# Mutating a minibinder against a Sphingomonadales periplasmic-like protein

A tyrosine stands near the start of a helix on the target, a secreted (periplasmic)-like protein from Sphingomonadales, offering both an aromatic face and a hydroxyl. Around it lie small alanines, an isoleucine and several polar side chains, with a tryptophan on another helix.

Target sequence: MYAGGGSGGVARALSEVDVSAIEGQSGWLVRNALVDRLGAGQHDGGAHYRLDVRLDDRVEGLGQLSNDTITRERRTLRARYQLVDVQSGAIVLDATAGSDAGFDVVNSEYAVIAAEQTALENLSQEIADQIVTRVSLRLREAK

Starting binder, 70 residues in three helices: HSESEFDREEFKRFLELYRKHPEKYYEPFRSFLRAFEEFLRRAGRRPTEEAEERFFRSFLRFAARLIKEQ

This is the structural model for those sequences.
Amino acid sequence: MYAGGGSGGVARALSEVDVSAIEGQSGWLVRNALVDRLGAGQHDGGAHYRLDVRLDDRVEGLGQLSNDTITRERRTLRARYQLVDVQSGAIVLDATAGSDAGFDVVNSEYAVIAAEQTALENLSQEIADQIVTRVSLRLREAK
Amino acid sequence: HSESEFDREEFKRFLELYRKHPEKYYEPFRSFLRAFEEFLRRAGRRPTEEAEERFFRSFLRFAARLIKEQ
């Protein structure tokens, strides 16, 4: 019986994806966002797939505005990821995801740090959405 | 002035710990950043340096307690 409410074959397959550790603060944020979306860790030792992700996280200054009272920055988060069939070792998906966020912030060391962190949190969610969408499509094709 | 410089150094030390151990420090740091963003929103475009330092000093006292408990 094909059940609704996320109990279909793709939802089950997503929960069988184990996300490898990802380095750094951005890696911790992205991994948590991925685990939340996949439902990973719901099965005893029974992952069918491993998702390996590498990140490129950059902050670029774009200048200052309003007589140096506002600072402009752009944070870019890019990912390359591979979905690996655990039993065979085959790479069944190798793709990239990316997003950026620009922001204006008062020219204060503390305010800049807060804005950079907020951008990273938002970008991590966006990257996780892109990755899960693409993984979902791939797992649907395998059915 | 000298209190301001002390607070900045303490905040930088906390950031280094957070980068190394996000699992321990993310939740308190995130909560504080959201409160700081609300502070900035209420203050408009340009809070005074003194107001920012006072706000961050309360976080630094909280963070120092967390660090000592490790």

Every complex described here is a model, and every binding outcome is a prediction drawn from those models, with nothing measured. Mutations are always in the binder, and each round is compared with the working design, the best one so far. At the outset, the binder cannot be placed reliably on the target.

## Round 1: E23N/R46F

E23N/R46F is predicted to bind worse than the starting sequence, which remains the working design. The pair removes an acid from helix 2 and swaps a loop arginine for an aromatic ring. Neither version settles into a trustworthy pose, so there are no contacts to explain the drop.

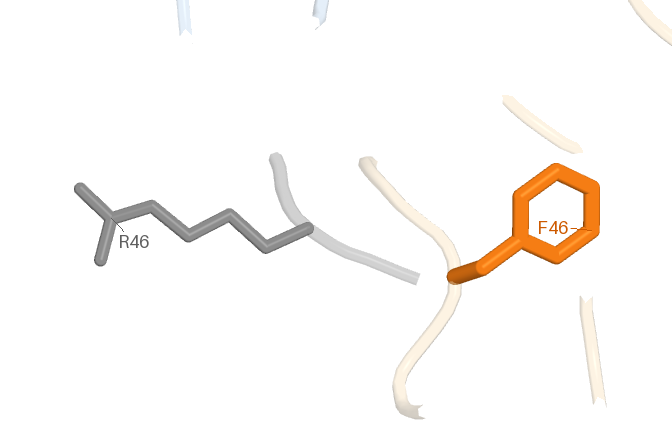
R46F, with the old binder laid onto the new pose and no target residue near enough to draw; close-ups show old side chains in gray, new ones in orange and target residues in blue. Dashes in these pictures mark polar contacts in a single prediction; the description keeps to bonds found in a majority of the models.

## Round 2: F36Y/F56M

F36Y/F56M scores above the start and becomes the working design. A defined complex now appears. Binder Y36, in helix 2, lies against target Y110, A111 and A114 and hydrogen bonds to the backbone of A111, while binder M56, in helix 3, also meets Y110. Alanines leave room for a ring to approach the backbone, and flexible methionine can mold itself to an aromatic neighbor. Either mutation, or both, could be responsible.

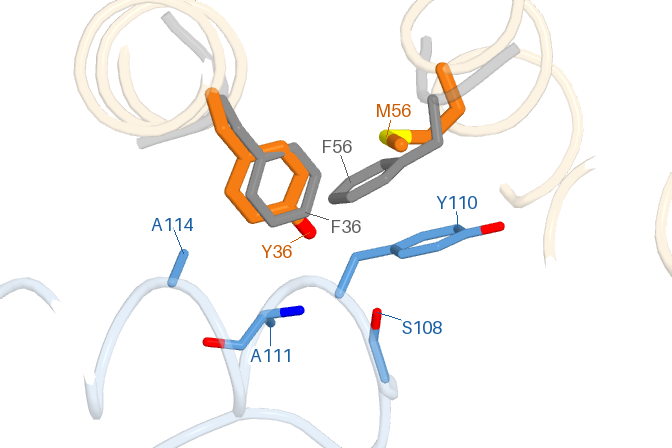
F36Y/F56M beside target S108, Y110, A111 and A114.

## Round 3: Y26F/Y36H

Y26F/Y36H, both in helix 2, is expected to be a weaker binder and is dropped. Binder Y26 had rested on target W28 and L29, and binder Y36 on the patch around A111, but now the whole pose becomes uncertain. Histidine may be too short and polar to replace Y36, though the paired change leaves that open.

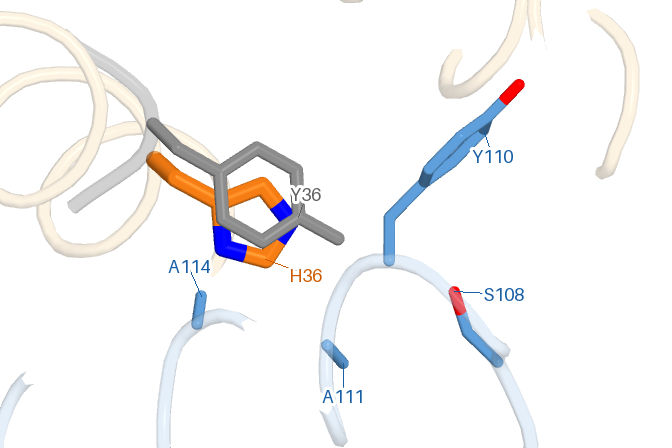
Y36H with target S108, Y110, A111 and A114.

## Round 4: S2T

S2T is predicted to be neutral and is not kept. Neither side chain makes lasting contact with the target from the binder's N-terminal loop, so the extra methyl probably has little to act on.

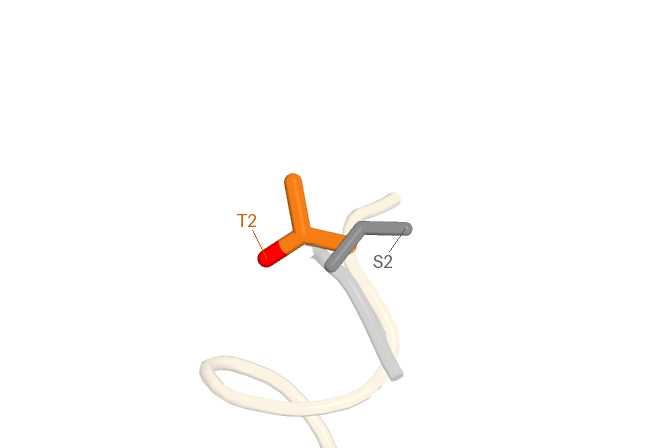
S2T, with no target residue close enough to draw.

## Round 5: F11E

F11E is predicted to be deleterious, leaving the working design unchanged. From helix 1, binder F11 covers target Y110 and I113; with glutamate there, the binder no longer docks convincingly. The likely cost is trading a hydrophobic ring for a charge against nonpolar surface, close to the target's own acidic E109.

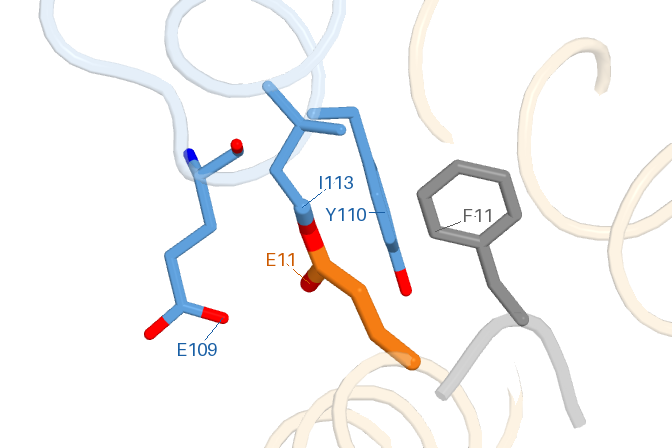
F11E near target E109, Y110 and I113.

## Round 6: D7N

D7N is predicted to bind better and is carried forward. This helix 1 position only grazes target Y110 before and after, and binder K12 even loses its salt bridge to target E109. The contacts do not explain the gain, although removing a negative charge may help near an acidic site.

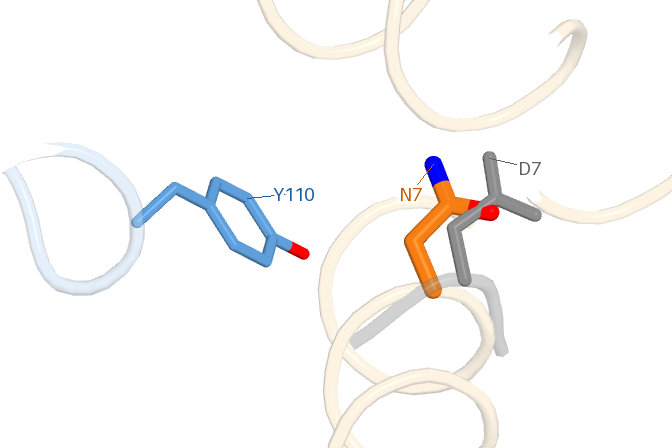
D7N beside target Y110.

## Round 7: K12R/L33H

K12R/L33H scores below the working design and is set aside. In helix 1, binder R12 forms a salt bridge with target E109, which the lysine only brushed. In helix 2, H33 keeps the leucine's contacts with target A114 and Q117 and adds hydrogen bonds to T118 and the A114 backbone. Polar groups must shed water to make such bonds, which may offset their value, but the contacts alone do not account for the loss.

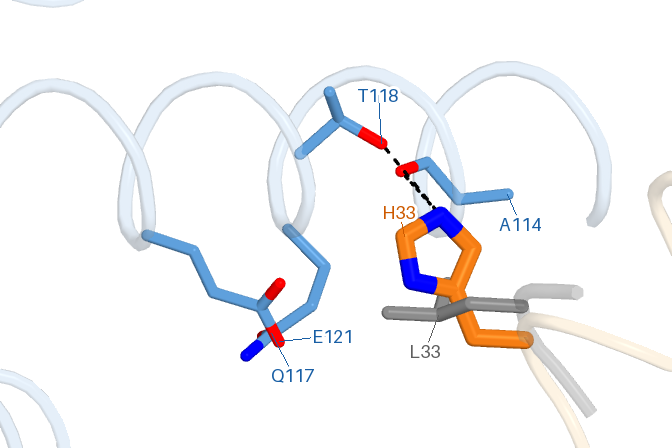
L33H with target A114, Q117, T118 and E121.

## Round 8: K12R/F32W

K12R/F32W is expected to be a stronger binder, and both mutations enter the working design. Binder R12 again pairs with target E109. In helix 2, F32 had scarcely reached target A114, whereas the broader indole of W32 spans Y110, I113 and A114. Since K12R also appeared in the previous round, the partner mutation seems to matter, though neither is tested alone.

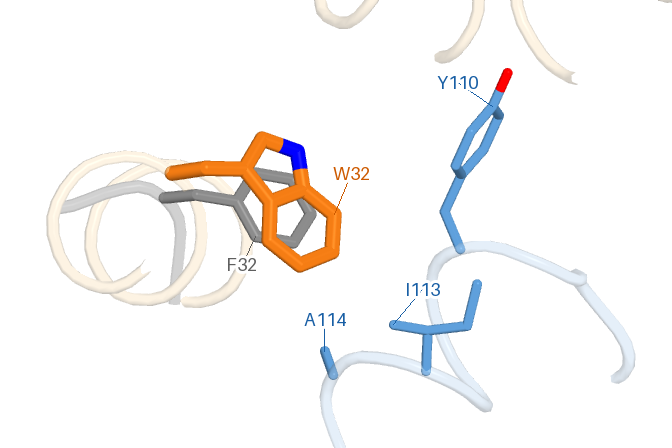
F32W against target Y110, I113 and A114.

## Round 9: H1P

H1P scores level with the working design, which stays as it is. The binder's first residue has no persistent partner on the target as either histidine or proline.

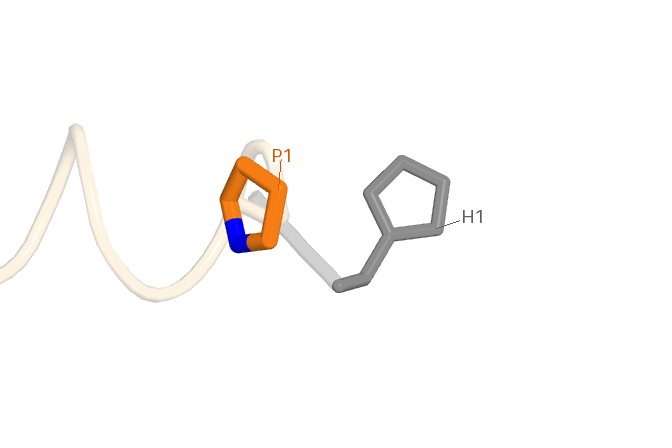
H1P, with the old binder laid onto the new pose and no target residue within drawing range.

## Round 10: L15I/E53L

L15I/E53L is predicted to bind about as well and is not adopted. Binder I15, in helix 1, touches target I113 just as leucine did, while position 53, in helix 3, loses its faint contact with target Y110. At target E109, binder R12 gains packing and binder R8 loses a salt bridge, changes that may roughly cancel.

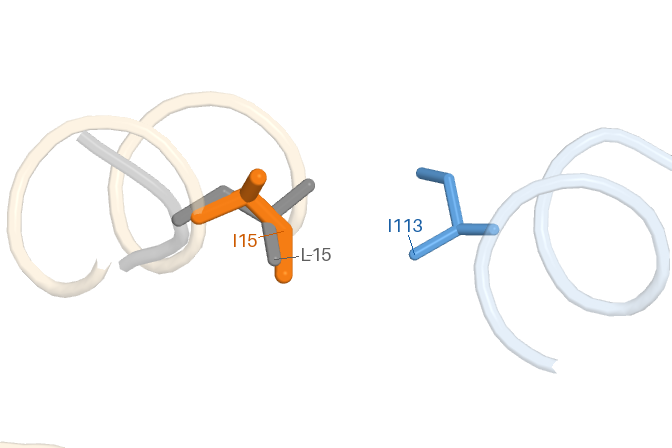
L15I next to target I113.

## Round 11: Y18F

Y18F is predicted to bind worse, so the tyrosine stays. The ring, in helix 1, still leans on target Q25, but the hydrogen bond to target Q117 disappears. Only a hydroxyl has been removed, which suggests that this polar link is worth having.

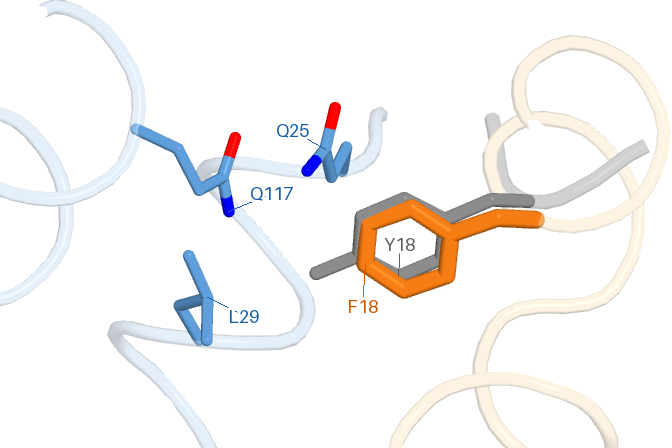
Y18F among target Q25, L29 and Q117.

## Round 12: E52H

E52H scores far below the working design and is discarded. In helix 3, binder E52 hydrogen bonds to target S108 and lies against Y110; histidine keeps only the Y110 contact. Binder F29 gains contact with target I113, but the binder's R8 salt bridge to target E109 and its Y36 bond to the A111 backbone both go. The glutamate plausibly helps hold this whole end of the interface in register.

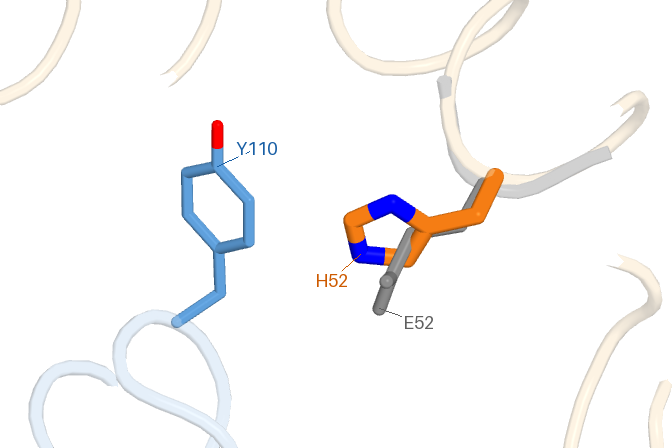
E52H near target Y110, with the old binder laid onto the new pose.

## Round 13: R19M/Y26F

R19M/Y26F is predicted to be neutral and is left behind. In helix 1, M19 sits more fully on target Q25 than the arginine did, and binder Y18 gains a hydrogen bond to that glutamine. Binder F26 loses touch with target E121 but retains W28 and L29. The hydroxyl at 26 thus looks dispensable here, hinting that Y36H was the more damaging mutation in round 3.

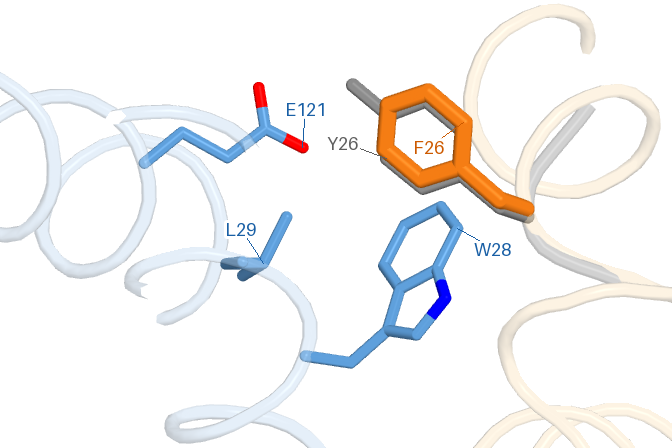
Y26F with target W28, L29 and E121.

## Round 14: L15V

L15V is predicted to be beneficial and joins the working design. The shorter valine all but withdraws from target I113, yet other binder residues gain: F29 reaches I113, and Y18 settles against target Q117 and hydrogen bonds to Q25. Less bulk may let these neighbors seat more closely, which would fit the lack of gain when the leucine-sized isoleucine was tried in round 10.

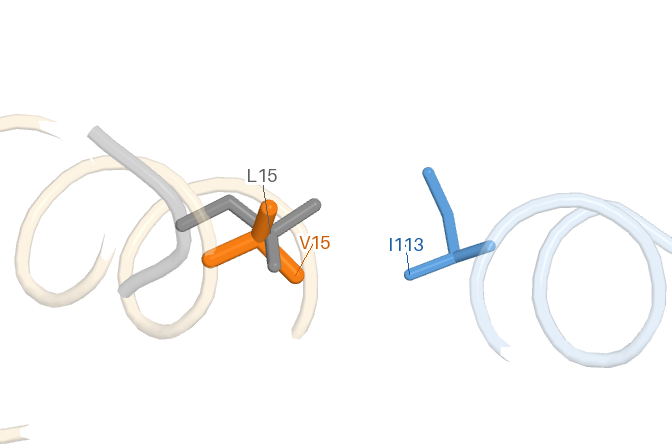
L15V beside target I113.

## Round 15: Y18W

With Y18W, the design is expected to be a weaker binder, and the mutation is not kept. The indole extends to target W28 and L29 and still hydrogen bonds to Q117, but gives up the bond to Q25 and the packing against Q117. Taken with Y18F, this suggests that tyrosine's shape and hydroxyl together suit the space between the target's glutamines.

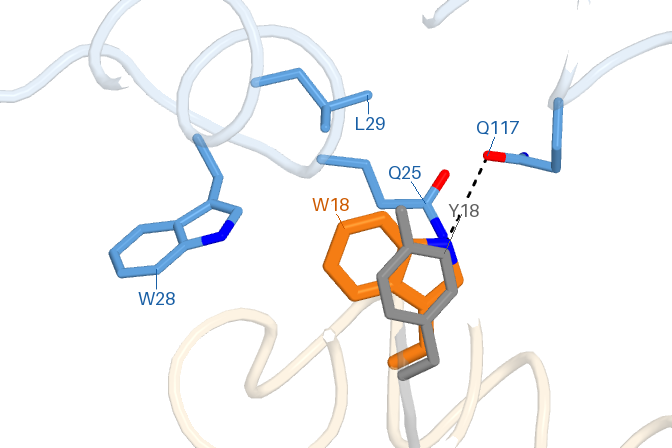
Y18W among target Q25, W28, L29 and Q117.

## Round 16: E27R/L33H

E27R/L33H scores about the same as the working design and is not taken up. Position 27, in helix 2, stays clear of the target. Binder H33 again bonds to target T118 and the A114 backbone, and binder E23 picks up target W28, but binder R30 loses its packing and salt bridge with target E121. Histidine therefore seems tolerable at 33 in this setting, without evident advantage.

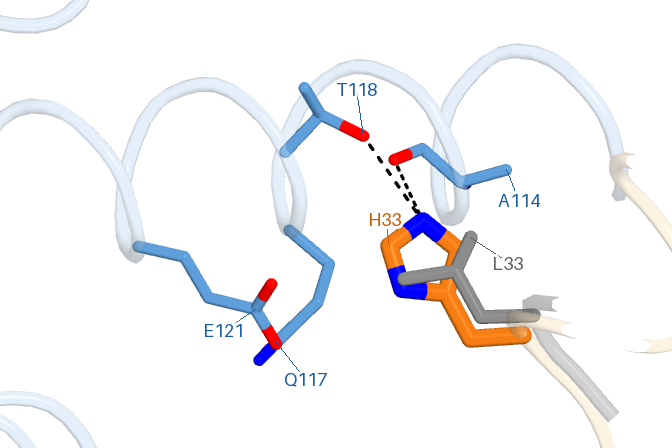
L33H beside target A114, Q117, T118 and E121.

## Round 17: R30K

R30K is predicted to be neutral, and arginine is retained. From helix 2, lysine preserves both the packing and the salt bridge with target E121, while binder E23 gains contact with target W28. Either long, positive side chain appears to serve.

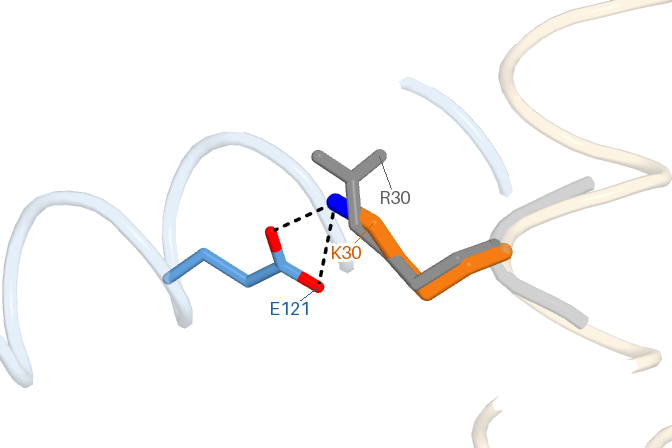
R30K facing target E121.

## Round 18: W32F/Y36F

W32F/Y36F, which restores both starting phenylalanines, is predicted to bind worse and is dropped. Binder F32 keeps target A114 but loses Y110 and I113; binder F36 keeps its packing but cannot bond to the A111 backbone. The binder's R8 and E23 gain contacts, while its Y18, F29 and E37 lose links to target Q25, I113 and T118, respectively. The indole, the hydroxyl or both probably help seat helix 2.

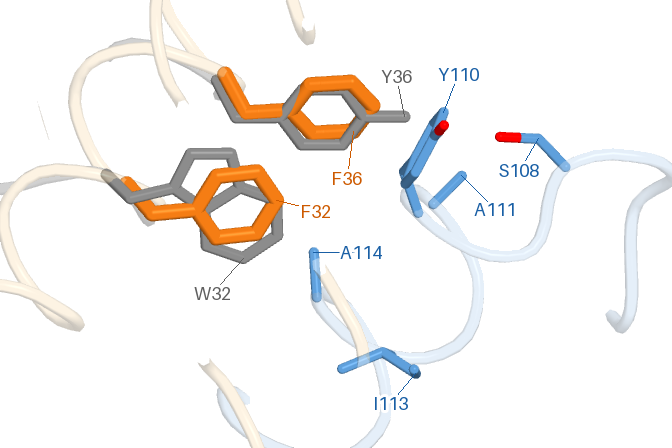
W32F/Y36F with target S108, Y110, A111, I113 and A114.

## Round 19: R12W/L33F

R12W/L33F is expected to be a far weaker binder, so the working design stands. Binder W12 touches target E109 and I113 but cannot form a salt bridge. Binder F33 extends to target E121, while binder R30 loses its hold on that glutamate and R8 slips off target Y110; binder E23 gains W28. Replacing charge pairs with aromatic bulk beside both acids is a plausible cause, though the mutations cannot be separated.

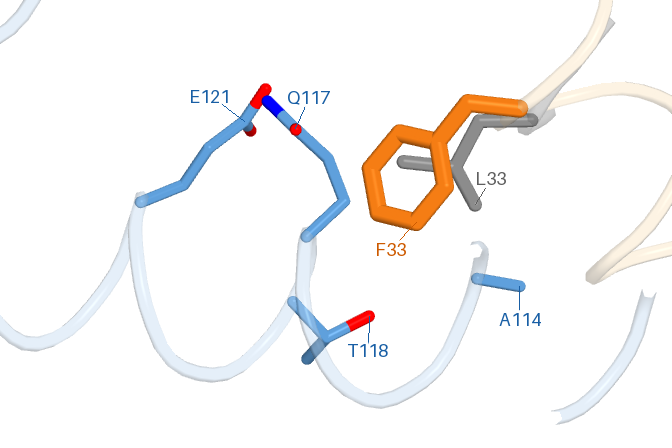
L33F near target A114, Q117, T118 and E121.

## What the target wants from a binder

The best design is that of round 14, carrying D7N/K12R/L15V/F32W/F36Y/F56M. It is predicted to bind far better than the start, with a confidently modeled interface.

Final sequence: HSESEFNREEFRRFVELYRKHPEKYYEPFRSWLRAYEEFLRRAGRRPTEEAEERFMRSFLRFAARLIKEQ

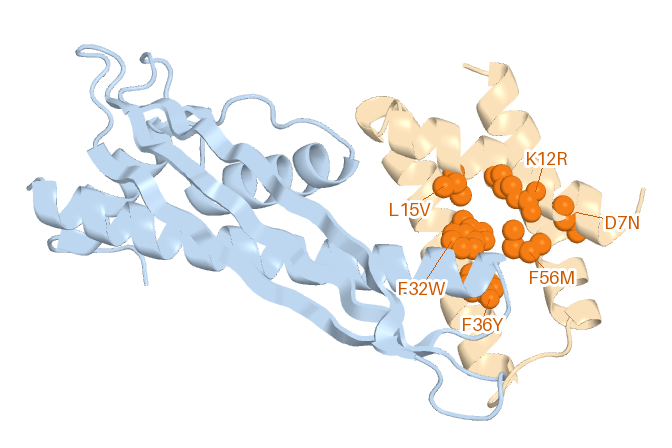
The final complex, with the target in pale blue, the binder in pale orange and side chains that differ from the start as orange spheres.

The predictions favor enclosing target Y110 and the adjoining A111, I113 and A114 with aromatic and hydrophobic side chains. Binder F11, W32, Y36 and M56 all meet Y110, with F29 and L33 continuing along the target helix and R8 and E53 adding hydrogen bonds to Y110. A small valine at binder position 15 appears to leave room for this fit. Farther along, binder P22 and an aromatic ring at 26 cover the target's W28 patch.

Around that core, the models favor well-placed polar groups on the binder: Y18 between target Q25 and Q117, Y36 at the A111 backbone, and E52 at S108, supported by R46 at S108 and E37 at T118. Binder R12 and a positive residue at 30 complement target E109 and E121, and asparagine is preferred to aspartate at 7.

The predictions argue against an acid at binder position 11, histidine at 52, phenylalanine or tryptophan at 18, and bulky aromatics at 12 and 33 together. Extra contacts alone do not reliably improve predicted binding, and the mutations tried at the binder's N-terminus make little difference.